# Mutational analysis of a minibinder against a glyoxalase

The starting design is a three-helix minibinder of 79 residues that lies against the β-strands of a glyoxalase from Pseudomonadota. The target sequence may represent a single domain of that protein.

Target sequence: MSIHLRIARPVRDLRHAVAQYKQGLGLEELASFADHAGFDGAMLGFRGADFHLEFTVCRTHPVVPRPTPEDLFVFYVPDDSAWTERCEAMRRAGFKEVEPFNPYWSQQGCTFEDADGYRVVIQRAAWR

Starting design: PSIAEMRELIQMVRNYIARLKNDRSGKDKDERNLQIEALEHNLDSLERLLRKLENGEALTEDQETFFRNVREKIEKMLQ

Backbone model:
């Protein structure tokens, strides 16, 4: 039994979002399309993972991103050096480091906000 | 792009979609499915552009860039 997760998010600038997430999280652009029913889109992921992100822009009915501070992706990176390197990559990619709304995430992680206000936590912990 | 160039790209995309659909390996199946979905979206878009050219209409700068991007990607995939 295998379930695959797609997380779809509207963005303001497709190419900027793709570049930022590739550089920060190390995701790869797995596929992209343009002007399909008014949508441009790109799918980002790790090869072989059971999830991917899809960023879109709708040309005909623009969608304004409206994330809350508690709309999170959380990536668990248990190794100290890998966690440090990932956080540095997020900073280099232009994510804004912010204080998490839920203070739980400040104990073992760093919280980052992209250009559209979506948040990512890089958590230094194992997920079993 | 000319009508002939657009028809050629459309055929290349169709051929590559068929190749991906016929791949029976379990390796990279999820990525292959994503590629098929995106290529089918791009194929629909290319077919609309072909009809535009056949009606004597010019493509916009964005549409010409889309054509070139798809051509570059499919040529690399066919190598």
């Amino acid at each position: 039994m295998s379930i695959h997760l797609r997380i779809a998010r509207p963005v303001r600038d497709l190419r900027h979002a793709v570049a930022q997430y590739k550089q920060g999280l190390g995701l790869e652009e797995l596929a992209s399309f343009a002007d399909h029913a008014g949508f441009d889109g790109a799918m980002l992921g790790f090869r072989g993972a059971d999830f991917h992100l899809e960023f879109t822009v709708c040309r005909t009915h623009p969608v304004v991103p409206r994330p809350t501070p508690e709309d999170l992706f959380v990536f668990y990176v248990p190794d100290d050096s890998a966690w440090t390197e990932r956080c540095e990559a997020m900073r280099r990619a232009g994510f804004k480091e912010v204080e998490p709304f839920n203070p739980y995430w400040s104990q073992q992680g760093c919280t980052f906000e992209d250009a559209d206000g979506y948040r990512v936590v890089i958590q230094r912990a194992a997920w079993r | 792009p000319s009508i002939a160039e657009m028809r050629e790209l459309i055929q290349m995309v169709r051929n590559y979609i068929a190749r991906l659909k016929n791949d029976r390996s379990g390796k990279d199946k999820d990525e292959r499915n994503l590629q098929i979905e995106a290529l089918e979206h791009n194929l629909d878009s290319l077919e609309r552009l072909l009809r535009k050219l056949e009606n004597g209409e010019a493509l916009t700068e964005d549409q010409e860039t889309f054509f070139r991007n798809v051509r570059e990607k499919i040529e690399k995939m066919l190598q």

All structures here are predicted, and every verdict on binding is computed from their interfaces rather than measured.

Helix 2 supplies most of the interface. Near its beginning, binder L34 rests against target L30, M43 and H52, while binder D30, E31 and E37 pair with target H4, R47 and R6, respectively. Farther along, binder H41, N42, D44, S45 and R48 follow the target strand from S32 to H36. Helix 3 reaches the same strand through F66 and K73.

Each design is made from, and compared with, the best one so far, called the parent sequence.

## 1. L34I

L34I, in helix 2, makes the design far more likely to bind, by the model. Isoleucine meets the same target residues as leucine (L30, M43 and H52), and a salt bridge appears between binder D28 and target R47. The β-branched side chain may fit this largely nonpolar patch better. This design becomes the parent sequence.

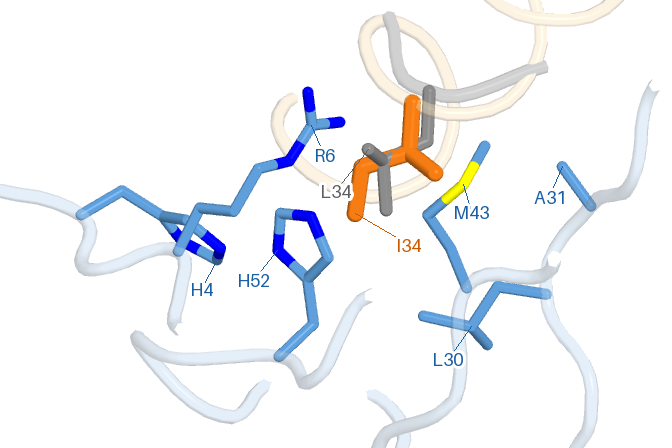
L34I, with the old side chain in gray, the new one in orange and target residues, including L30, M43 and H52, in blue. Each close-up shows one of several predicted models, with close polar atoms joined by dashes; the text goes by what most predictions agree on, which may be fewer bonds.

## 2. D30E/E37D/D62T

D30E/E37D/D62T underperforms badly in silico and is dropped. In the parent sequence, binder D30 hydrogen-bonds to target H4, while binder E37 and D62 form salt bridges with target R6 and R59. The mutant cannot be placed reliably on the target. Changing the reach of two carboxylates and removing a third could disturb all these pairings, but no single mutation can be blamed.

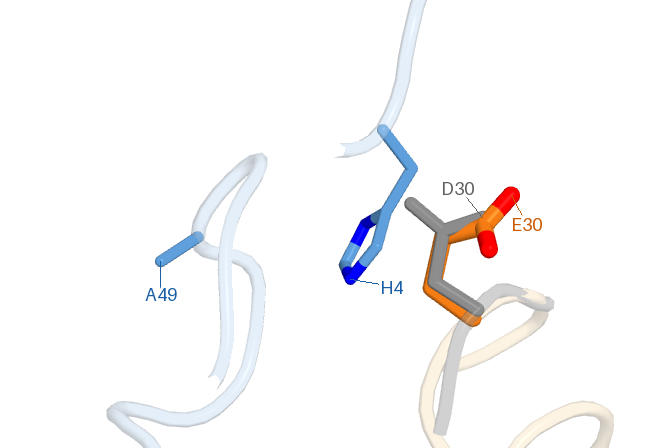
D30E beside target H4 and A49.

## 3. E31P

E31P is predicted to be very harmful and is not kept. Glutamate lies against target L30 and forms a salt bridge with target R47, whereas proline only grazes R47. Neighboring binder D30 also loses its hold on target H4. Proline lacks both the charge and a backbone amide hydrogen, so it may unsettle this part of helix 2 as well as removing an ion pair.

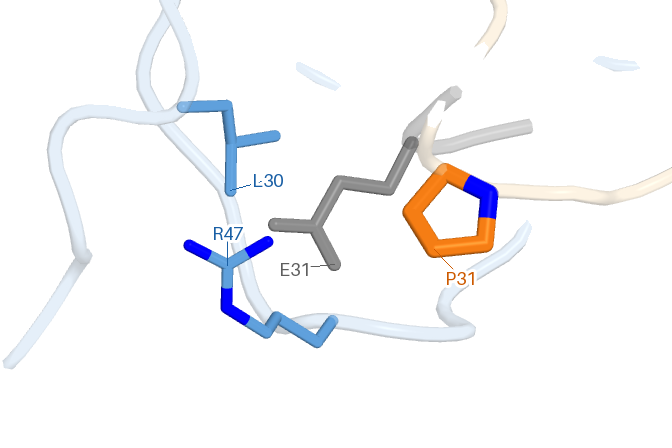
E31P with target L30 and R47.

## 4. E37L

With E37L, the design is much less likely to bind, by the model, and the parent sequence stands. The salt bridge to target R6 gives way to a glancing contact, and binder D28 loses its pairing with target R47. A nonpolar side chain is probably a poor substitute for a carboxylate opposite this arginine.

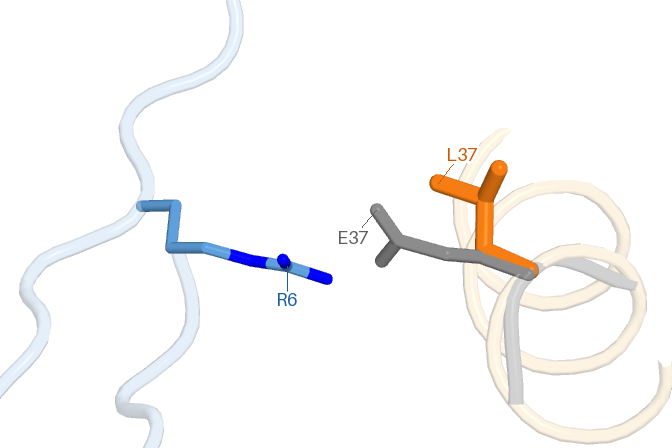
E37L opposite target R6.

## 5. D30L/I34Y/Q35Y

D30L/I34Y/Q35Y underperforms in silico by a wide margin and is discarded. In the parent sequence, binder D30 bonds to target H4, I34 occupies the nonpolar patch and Q35 skims target L30 and A31. No dependable bound arrangement emerges for the mutant. Leucine cannot supply aspartate's hydrogen bond, and tyrosine may be too large for the patch, but these effects are not separated.

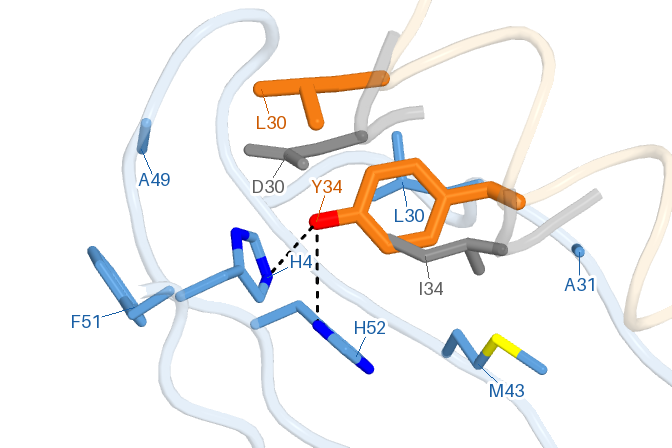
I34Y and D30L among target residues including H4, L30, M43 and H52.

## 6. H41K

H41K outperforms the parent sequence in silico and is carried forward. In the middle of helix 2, lysine keeps histidine's packing against target F33 and H36, but gives up the hydrogen bond to H36 and brings a positive charge near target R6. Salt bridges from binder D28 and K73 also disappear. These contacts do not explain the gain.

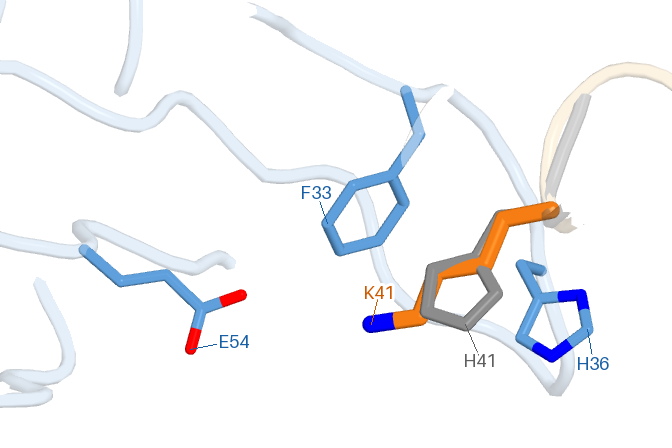
H41K with target F33, H36 and E54.

## 7. K41R

K41R is predicted to be harmful, so lysine stays. Arginine retains the packing against target F33 and H36, remains near target R6 and adds a salt bridge to target E54. Its bulkier charged group may be harder to accommodate beside R6. An added salt bridge evidently does not guarantee a better prediction.

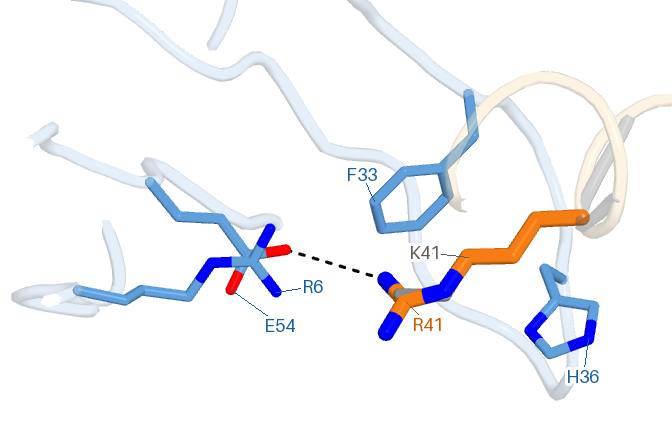
K41R among target R6, F33, H36 and E54.

## 8. I34E

I34E leaves the design far less likely to bind, by the model, and is rejected. Isoleucine nestles against target L30, M43 and H52, whereas the glutamate variant has no reliable position on the target. The cost of burying a charge in this patch is a likely cause.

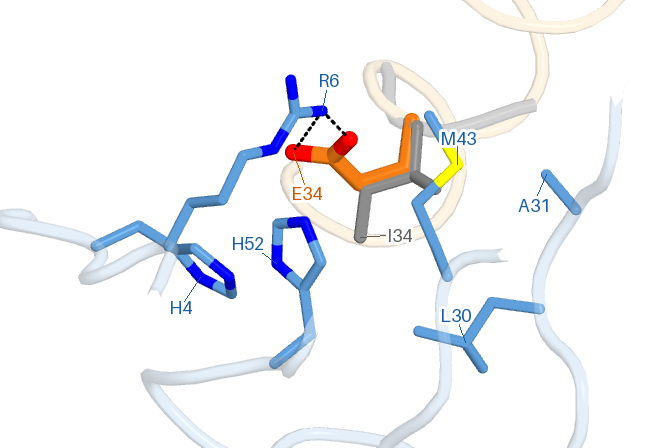
I34E facing target residues including L30, M43 and H52.

## 9. Q35L/S45T/R48K

Q35L/S45T/R48K performs about as well in silico as the parent sequence, which is retained. Binder position 35 still only brushes target L30 and A31, and threonine preserves serine's hydrogen bonds to the backbone of target A34 and D35. Lysine loses arginine's hydrogen bond and salt bridge to target D35. Either that loss costs little or the other mutations offset it.

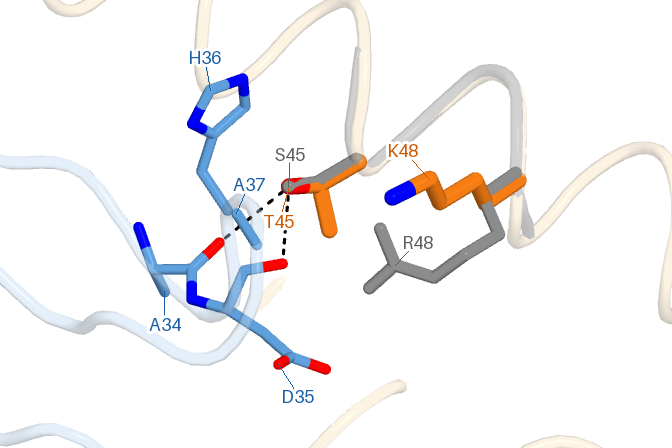
S45T and R48K along target A34, D35, H36 and A37.

## 10. R48F

R48F underperforms in silico and is set aside. Arginine's bonds to target D35 vanish, phenylalanine finds no lasting partner, and binder D62 loses its salt bridge to target R59. Since lysine also lost the D35 bonds in design 9 without a net penalty, a flexible, positive side chain may matter more here than those particular bonds.

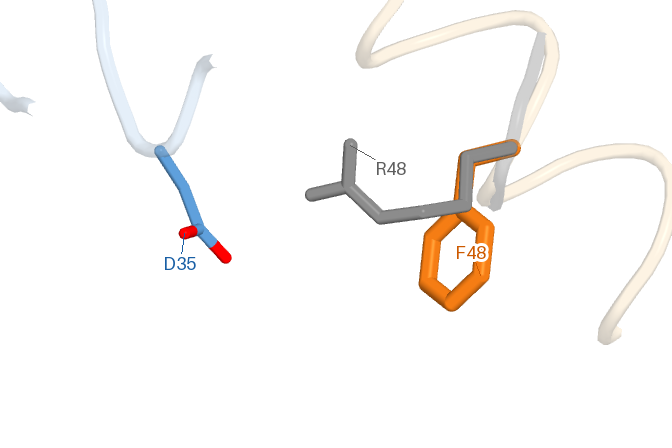
R48F near target D35.

## 11. Q35M

Q35M is predicted to be harmless, but brings no advantage and is not adopted. Methionine settles against target A31, which glutamine scarcely reaches, while binder E31 loses its packing against target L30. The two changes may cancel, or this peripheral position may contribute little.

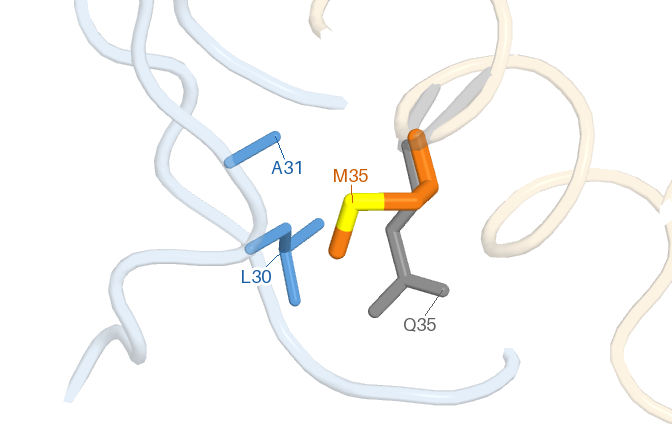
Q35M beside target L30 and A31.

## 12. N15R/N55A/T65A

With N15R/N55A/T65A, the design is about as likely to bind as before, by the model, and the parent sequence is unchanged. The positions lie in helices 1, 2 and 3, respectively. None engages the target consistently before or after mutation, which probably explains their tolerance.

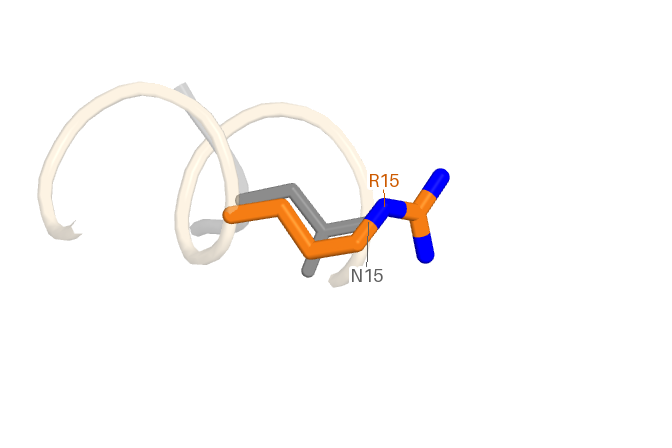
N15R, with no target residue close enough to be drawn.

## 13. K41L

K41L makes the design less likely to bind, by the model, and is not retained. Leucine still lies against target F33 and H36 and removes the like charge near target R6. Elsewhere, binder K73 gains a salt bridge to target E29, while binder D62 loses its own to target R59. Histidine, arginine and leucine all share lysine's aromatic partners, so those contacts alone cannot account for the preference.

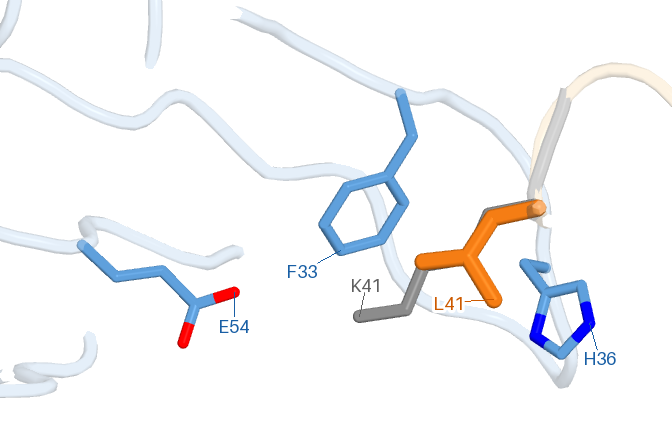
K41L with target F33, H36 and E54.

## 14. S2T/S45T/L49Y

S2T/S45T/L49Y is predicted to be helpful and gives the new parent sequence. Binder T45 keeps the hydrogen bonds to the backbone of target A34 and D35 and adds packing against D35. Binder Y49 hydrogen-bonds to the same aspartate, where leucine had no regular contact. Position 2, in a binder loop, remains uninvolved. The tyrosine's longer, polar reach is a plausible source of the gain, but no design isolates it.

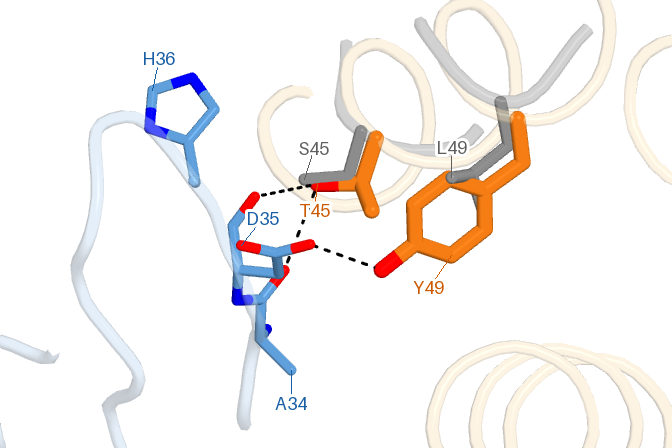
S45T and L49Y beside target A34, D35 and H36.

## 15. D62E

D62E, in helix 3, makes no appreciable difference in silico and is not carried forward. Glutamate forms the same salt bridge to target R59 as aspartate, suggesting that this loop arginine accommodates either length of acid.

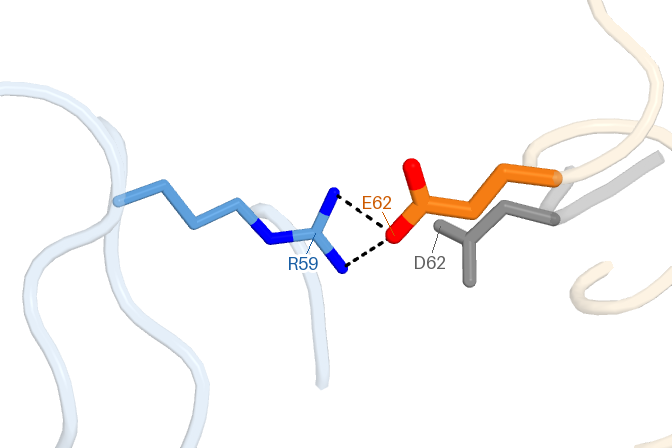
D62E opposite target R59.

## 16. D62E/V70Y/M77A

D62E/V70Y/M77A is predicted to be harmless, though no improvement, so the parent sequence remains. The salt bridge to target R59 again survives. Binder positions 70 and 77, also in helix 3, make no sustained contact with the target in either form.

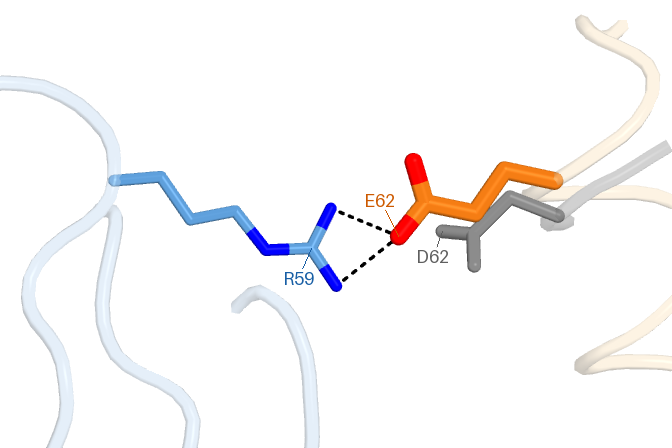
D62E in the triple mutant, with target R59.

## The final design and the target's preferences

Design 14 is the best overall. It carries S2T/L34I/H41K/S45T/L49Y and is far more likely to bind than the starting design, by the model.

Final sequence: PTIAEMRELIQMVRNYIARLKNDRSGKDKDERNIQIEALEKNLDTLERYLRKLENGEALTEDQETFFRNVREKIEKMLQ

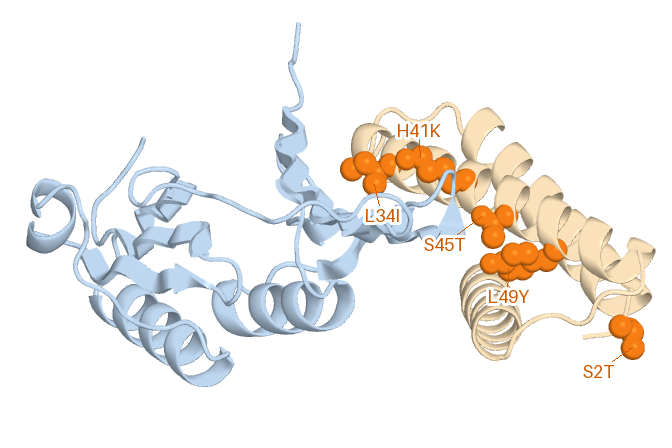
The final complex, with the target in pale blue, the binder in pale orange and side chains that differ from the start as orange spheres.

The predictions favor a helix anchored by a compact hydrophobic residue at binder position 34, against target L30, M43 and H52, with isoleucine the best of those tried. Around it they favor acids: binder D30 for target H4, E31 for target R47 and E37 for target R6. At binder position 41, against target F33 and H36, lysine is preferred to histidine, arginine and leucine.

Along the target strand, the favored design offers hydrogen-bonding side chains, with binder T45, R48 and Y49 converging on target D35. Binder N42, D44, F66 and K73 also contact this strand, although their importance is untested. Either acid serves at binder position 62, and position 35 tolerates methionine.

The predictions argue most strongly against proline at binder position 31, glutamate at 34 and leucine at 37, and against the combined mutations that replace D30 together with I34 or E37. Phenylalanine at 48 carries a smaller penalty. Above all, they favor keeping the hydrophobic anchor and its acidic surroundings intact.